# Fitting a minibinder to a strand edge and a greasy groove

The edge of a beta sheet asks for precisely placed hydrogen bonds, while the greasy side chains around it ask to be shielded from water. This site on a universal stress protein from Nitrososphaera sp. poses both problems to a 65-residue minibinder. All structures and binding outcomes here are computed predictions, with no affinity measurements behind them.

Target sequence: MKRPYTILVAVDQSENAKRALKTAIWLAKSTGARLIAVHVVPPPPVAEGVAPTTLERLEKAYLSMGSRILADLAWEAGTKHGFKIETLLETGDAREKILAAAKENSADIIVIGSRGMGRIGRLLLGSVSQSVVQNARIPVLVVK

Starting binder: MSELLKALAKAAKENGVILKVGDVIFVNPEEVSGEEAEELRRRLGLPVRPFSPEEVLEVLEPEED

Folding the sequences together gives this model.
Amino acid sequence: MKRPYTILVAVDQSENAKRALKTAIWLAKSTGARLIAVHVVPPPPVAEGVAPTTLERLEKAYLSMGSRILADLAWEAGTKHGFKIETLLETGDAREKILAAAKENSADIIVIGSRGMGRIGRLLLGSVSQSVVQNARIPVLVVK
Amino acid sequence: MSELLKALAKAAKENGVILKVGDVIFVNPEEVSGEEAEELRRRLGLPVRPFSPEEVLEVLEPEED
């Protein structure tokens, strides 16, 4: 009996990440794989003079927004694609946390958008996707 | 793994810009110019090849002679 594969897809609110998720769902359906959608919340911007309690409140707000993003994507996956995704919320550096999540969950493949949330540009890979492509030890699919 | 890799090759053909397998970077020539591919090679330090369904399948499932 073959074990189910695990696909990890990195997501945010961008249209590029939504397309990556759609592709990851297709892969999961085609292979019977488990699909984990990871979102990495950046730490709140730390300015000099910001009180520790203010930082804690900002951190909680960022986590709440990240949870909402994942919940909305899981809802769309279920309603639009008939597929249940697992979600994983991390905080920190996306370049590090995506790779760590893949390793911790024994992912067989990483799916990621070519760019995340950001300004319009012609950069082929954003810093997150470039780092993941460069450093992952499992196959990486970069979706446009 | 062969089943996943075959599905991956199809997804890369239809929706992909880049597929990294092992130490080889495949780029979709419809999405990545030759100049962009050379930049990727310099930035990543890995071989870059044009993606085609036949070449991706050959890497994933090498033909036997």
């Amino acid at each position: 009996m073959k074990r189910p594969y695990t696909i990890l897809v990195a997501v945010d609110q961008s249209e590029n990440a939504k397309r990556a998720l759609k592709t990851a769902i297709w892969l999961a359906k085609s292979t019977g794989a488990r699909l984990i959608a990871v979102h990495v919340v950046p730490p709140p911007p730390v300015a000099e003079g910001v009180a520790p309690t203010t930082l804690e409140r900002l951190e909680k707000a960022y986590l709440s927004m990240g949870s909402r993003i994942l919940a909305d994507l899981a809802w769309e996956a279920g309603t639009k694609h008939g597929f249940k995704i697992e979600t994983l919320l991390e905080t920190g550096d996306a370049r590090e946390k995506i790779l760590a999540a893949a390793k911790e969950n024994s992912a067989d493949i990483i799916v990621i958008g070519s760019r995340g949330m950001g300004r319009i540009g012609r950069l082929l890979l954003g810093s997150v996707s470039q780092s993941v492509v460069q450093n992952a030890r499992i196959p990486v699919l970069v979706v446009k | 793994m062969s089943e996943l890799l075959k599905a991956l090759a199809k997804a890369a053909k239809e929706n992909g810009v880049i597929l990294k397998v092992g130490d080889v970077i495949f780029v979709n020539p419809e999405e990545v110019s030759g100049e962009e591919a050379e930049e990727l090679r310099r930035r990543l330090g890995l071989p870059v090849r044009p993606f085609s369904p036949e070449e991706v399948l050959e890497v994933l499932e090498p033909e036997e002679d």

The binder's first strand pairs with the target's around V140 and V142. Its first helix lies against target Y5, W26 and I109, and its second against L124, L125 and Q134. Each variant is compared with the parent, the best design so far, and its swaps carry forward only if it becomes the new parent.

## The first helix

Binding is predicted for E3N+A11K+R43A, and the swaps hurt it. In the first helix, little A11 rests against target W26 and L27, whereas lysine meets T23 and W26, perhaps too bulky for the spot. New contacts from N3 to target Y5 and from second-helix A43 to the target's Q134 backbone evidently do not compensate.

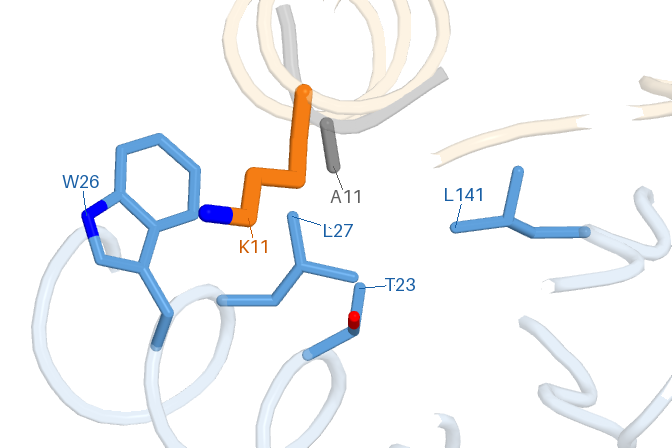
A11K near target T23, W26 and L27, with the old side chain gray, the new one orange and target residues blue. Throughout, dashed lines are the polar contacts of just the one model drawn; some don't hold up in repeat predictions, and the text doesn't count them.

If L4Q+N15Q+L19M is made, predicted binding is poorer. Helix position 4 loses target I109, position 15 loses its backbone hydrogen bond to target K144, and strand position 19 withdraws from target L141. Any of these could be responsible.

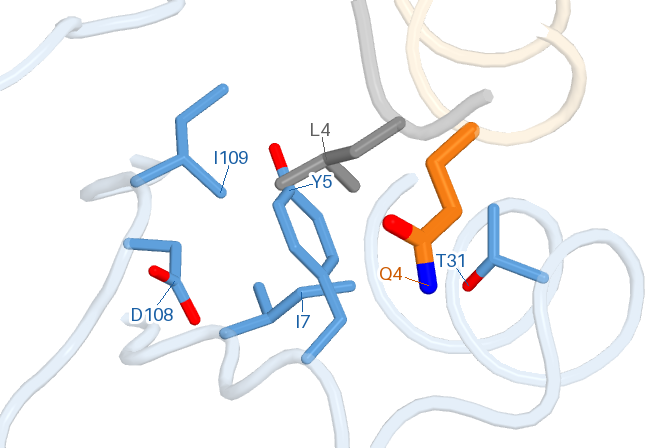
L4Q among target Y5, T31 and I109.

In a word, the prediction for E3R+A7V+L8D is worse, and by a lot. R3 reaches target Y5, but position 7 leaves target W26 and position 8 leaves I109 and L141. Aspartate is probably too costly to bury where leucine sat.

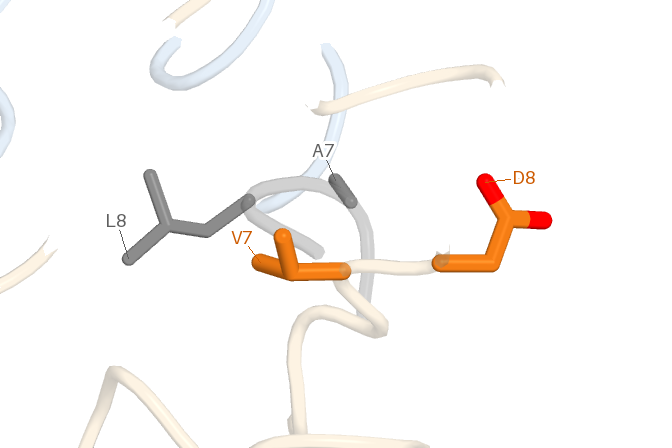
A7V and L8D, with the old binder laid onto the new pose and no target residue close enough to draw.

## The paired strand and its neighbors

The modelled interface after L5A+I18L is plausibly more stable, making this the new parent. Position 5 has no lasting contact either way. On the strand, L18 keeps isoleucine's contacts with target L125 and V142 and adds V133, suggesting that leucine's shape fits better.

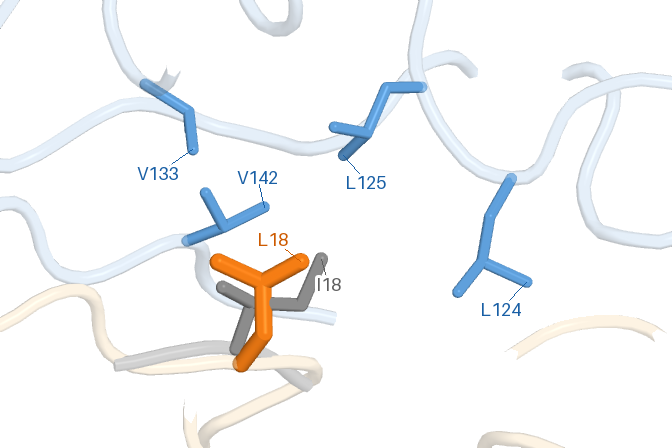
I18L beside target L125, V133 and V142.

With A12R+E14A+L18F in place, the binder is predicted to underperform the parent badly. F18 touches the same target residues as leucine, while helix positions 12 and 14 lose only glancing contacts. However, binder L4, A7 and L8 each lose a partner, so added bulk may be dislodging the helix.

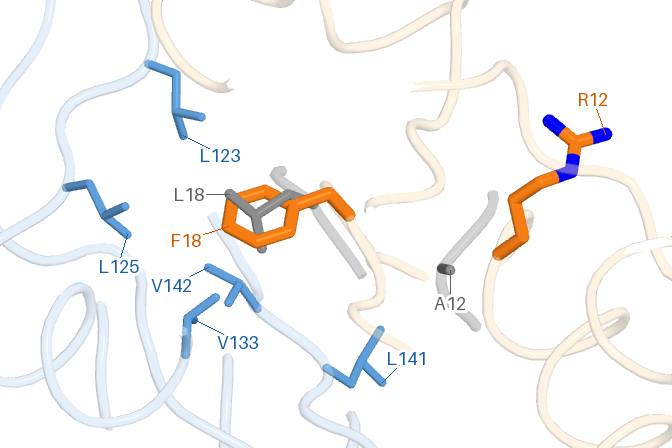
L18F and A12R with target L125, V133, L141 and V142.

A7V+L8T+E31K leaves the predicted hold on the target looser. V7 touches more of the target helix around W26, but polar T8 keeps only target I109. Reversing the charge at binder loop position 31 also removes a salt bridge to target K144, a plausible cost.

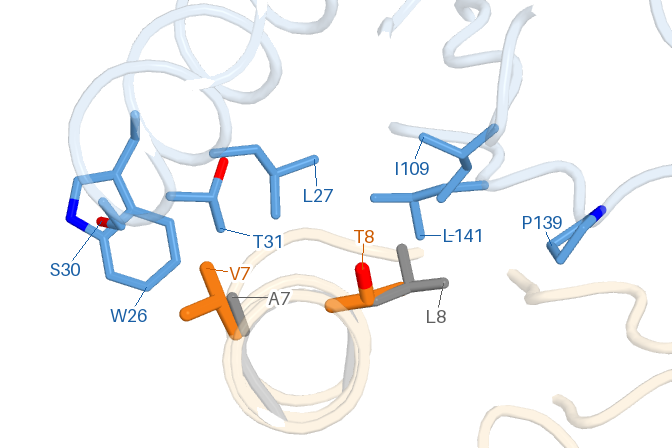
A7V and L8T near target W26, T31, I109 and L141.

Modelling A7Y+K20V+L60Q indicates that it hurts binding. Strand residue K20 hydrogen-bonds to the backbone of target V133, Q134 and A136, which valine's side chain cannot do. Third-helix position 60 also loses target P139, and Y7's added reach to target S30 and T31 does not rescue the variant.

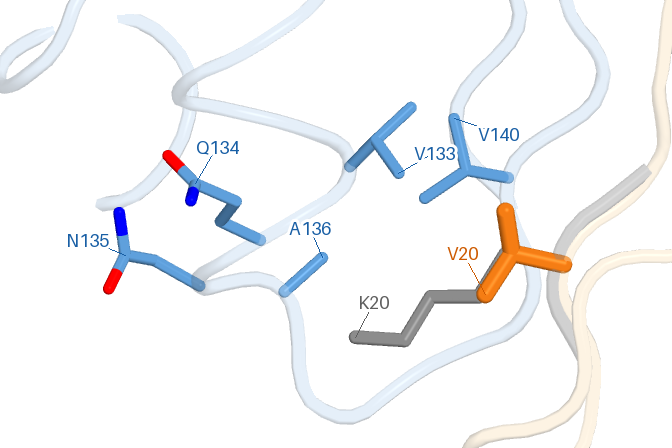
K20V beside target V133, Q134 and A136.

## The groove under the helix

If L8Q+A12V+N15K is made, binding is expected to be far poorer. Q8 puts an amide against greasy target I109, probably a poor match, and K15 trades the backbone bond with target K144 for contact with T23. Position 12 still only grazes target L141.

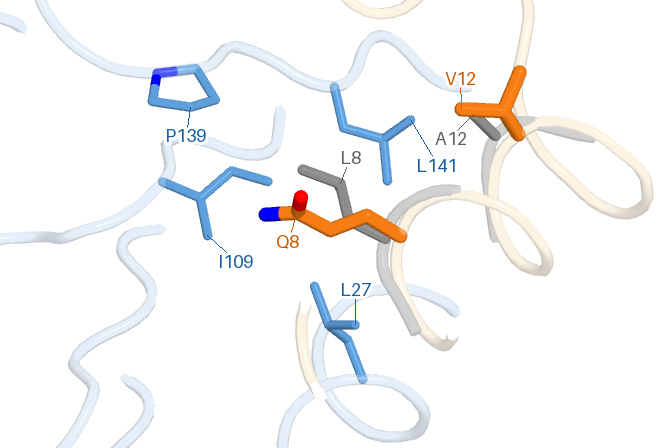
L8Q and A12V near target L27, I109 and L141.

The one-word forecast for L4F+K13A+L19I is better, and it becomes the parent. F4 retains target Y5, T31 and I109 and also reaches I7, so the ring may fill this pocket more completely. I19 stays on target L141 and helix position 13 makes no contact, though no swap is tested alone.

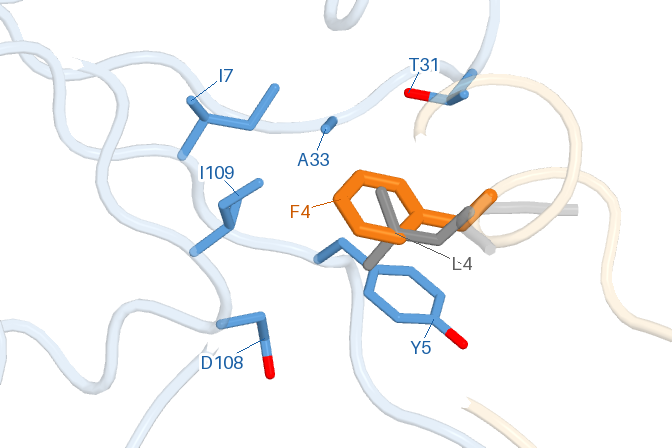
L4F among target Y5, I7, T31 and I109.

After F4L+N15Q+L18M, the computed interface is plausibly less stable. L4 gives up target I7 and I109, consistent with the ring mattering. M18 also exchanges target V133 for L124, while Q15 keeps the bond to target K144 and adds T23.

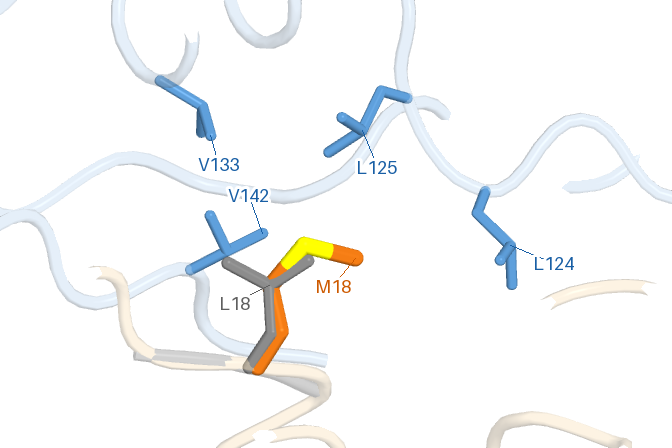
L18M beside target L124, L125, V133 and V142.

## Where strand and helix meet

With V17I+P62A in place, the binder matches the parent in predicted binding. Strand residue I17 shifts its side-chain contact from target V142 to V143 but preserves the backbone pairing. Position 62, in the binder's tail, stays clear of the target.

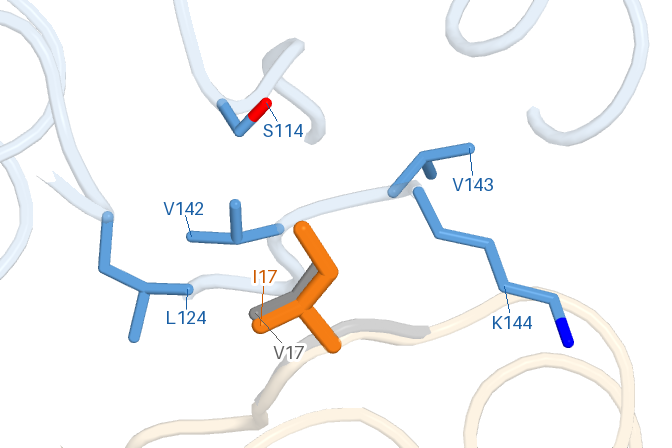
V17I near target L124, V142, V143 and K144.

A7V+L8F+K20I leaves the modelled grip far looser. V7 gains contacts and F8 keeps leucine's, but I20 forfeits the hydrogen bonds to target V133, Q134 and A136. That echoes K20V and points to the lysine, although crowding by F8 may contribute.

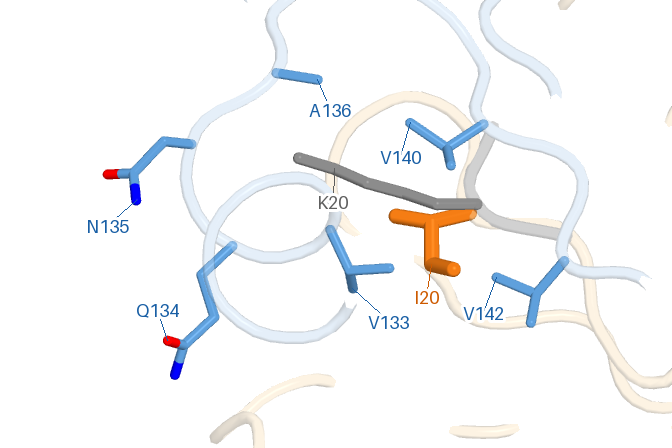
K20I beside target V133, Q134 and A136.

Binding is computed for L8I+K10M+E36V, which neither helps nor hurts. I8 keeps target I109 while losing L27 and L141, suggesting that greasiness matters more here than any full set of contacts. M10 lies against target W26 as lysine does, and second-helix position 36 lets go of target L124.

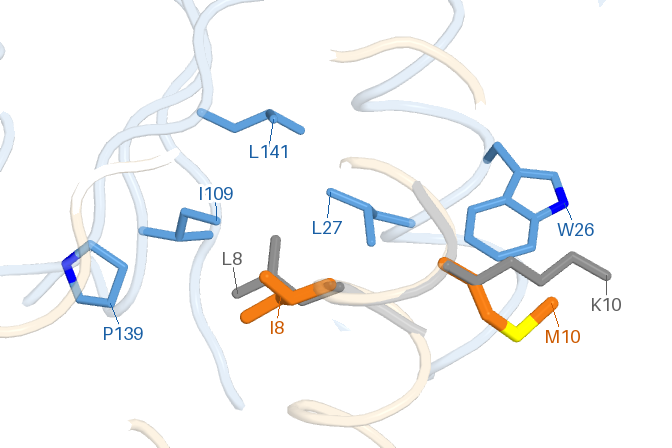
L8I and K10M with target W26, L27, I109 and L141.

If A5F+A9V+G16A is made, binding is expected to be better, and this becomes the parent. F5 now meets target Y5, which also gains a hydrogen bond from binder S2. V9 makes no contact, and loop residue A16, like glycine, only skims the target strand. The new ring or a stiffer loop could explain the gain.

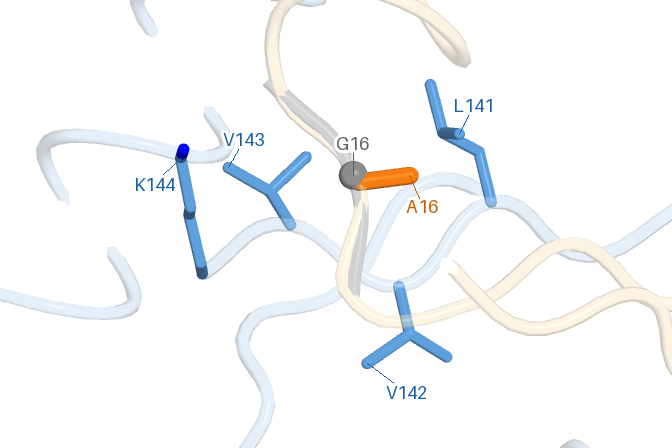
G16A alongside target L141 through K144.

In a word, L8I+I25V+V59A is predicted to be neutral. I8 again holds target I109 without L141, V25 on the second strand eases away from target V133, and third-helix position 59 remains out of contact. Modest changes among greasy side chains seem tolerable here.

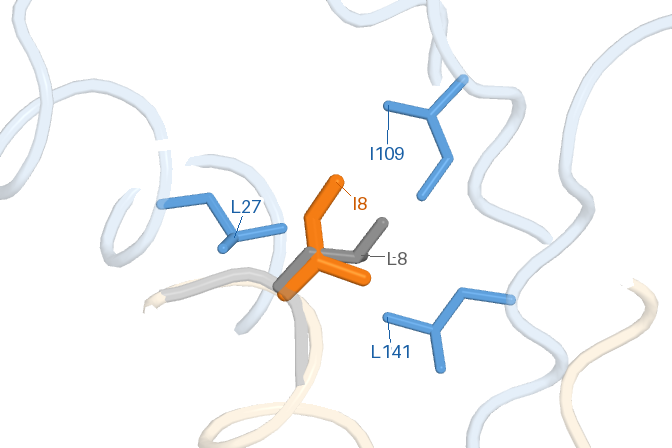
L8I near target L27, I109 and L141.

## Around the end of the target strand

The modelled interface after V17I+E64A is plausibly as stable as before. I17 reproduces valine's contacts with target L124 and K144 and its backbone bond to V142. Tail position 64 has no steady partner either way.

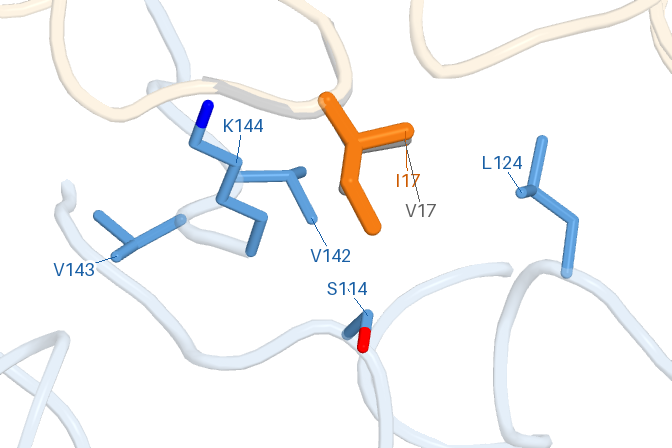
V17I with target L124, V142 and K144.

Carrying K6R+V17I, the binder is predicted to match the parent. Helix position 6 keeps its charge and stays off the target, and I17 again does what valine does.

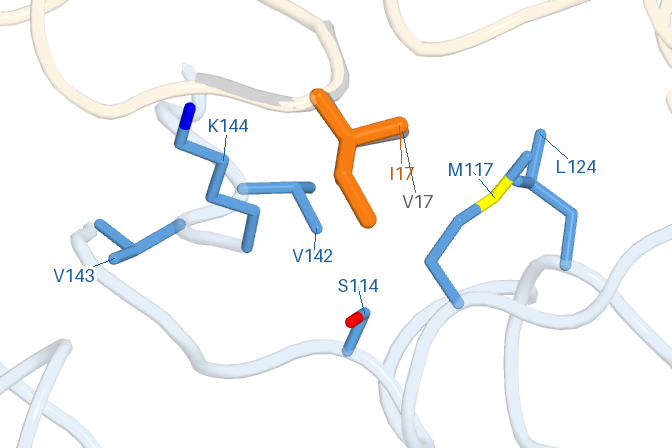
V17I near target M117, L124, V142 and K144.

V17I+D23G+I25V leaves the predicted hold as it was. I17 loses target L124, V25 recedes from target V133, and loop position 23 remains uninvolved. The backbone bond to target V142 survives and may matter more than those side-chain contacts.

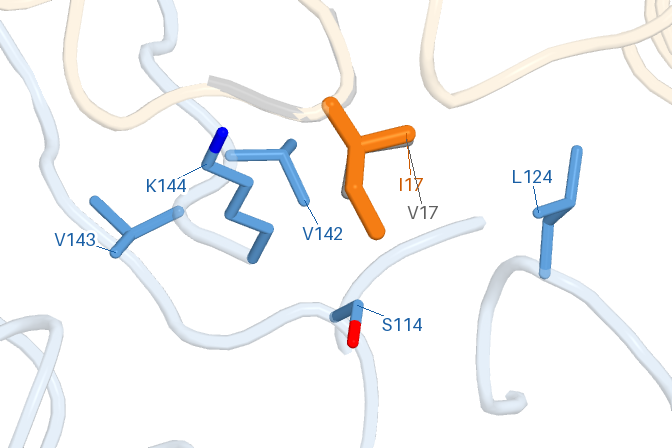
V17I beside target S114, L124, V142 and K144.

Modelling F4L+A16R+I19A indicates that it hurts binding severely. The binder shifts on the target: L4 abandons most of the ring's pocket, A19 scarcely reaches target L141, and R16 only brushes target K144. Shrinking two greasy anchors is a likely cause, though arginine in the loop may share the blame.

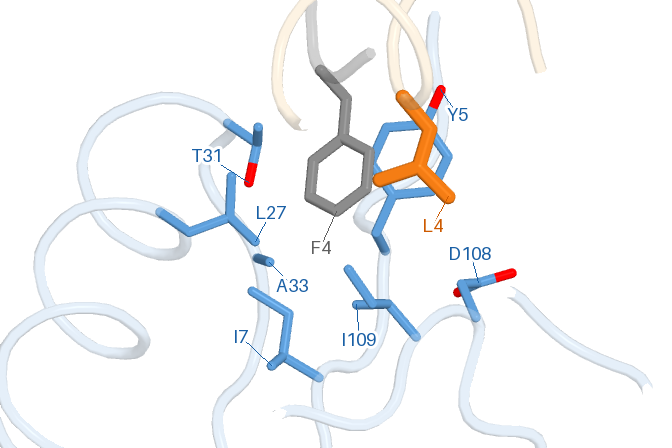
F4L among target Y5, I7, L27, T31, A33 and I109.

## What this target wants

The best design overall comes from the A5F+A9V+G16A variant. Relative to the start it carries L4F+L5F+A9V+K13A+G16A+I18L+L19I, and it is predicted to bind far better, with a confidently modelled interface.

Final binder: MSEFFKALVKAAAENAVLIKVGDVIFVNPEEVSGEEAEELRRRLGLPVRPFSPEEVLEVLEPEED

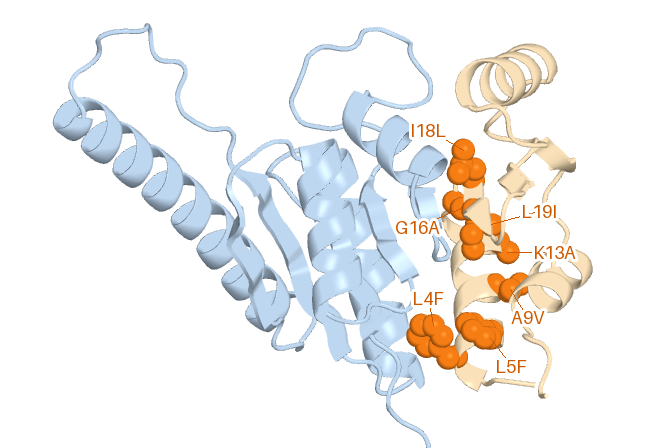
The final complex, with the target pale blue, the binder pale orange and side chains that differ from the start as orange spheres.

The predictions favor a binder strand at positions 17 to 20 that pairs with target V140 and V142. It takes valine or isoleucine at 17, leucine at 18 and isoleucine at 19, with lysine at 20 to hydrogen-bond to the target backbone around Q134. Binder N15 and E31 secure target K144 through a backbone bond and a salt bridge.

On the first helix, they favor phenylalanine at 4 in the pocket lined by target I7 and I109, another at 5 against target Y5, leucine or isoleucine at 8, and alanines at 7 and 11 beside target W26. They disfavor variants with polar residues at 4 or 8, lysine at 11 or 31, alanine at 19, or a greasy replacement for K20. Because the swaps come in groups, each of these preferences remains an inference.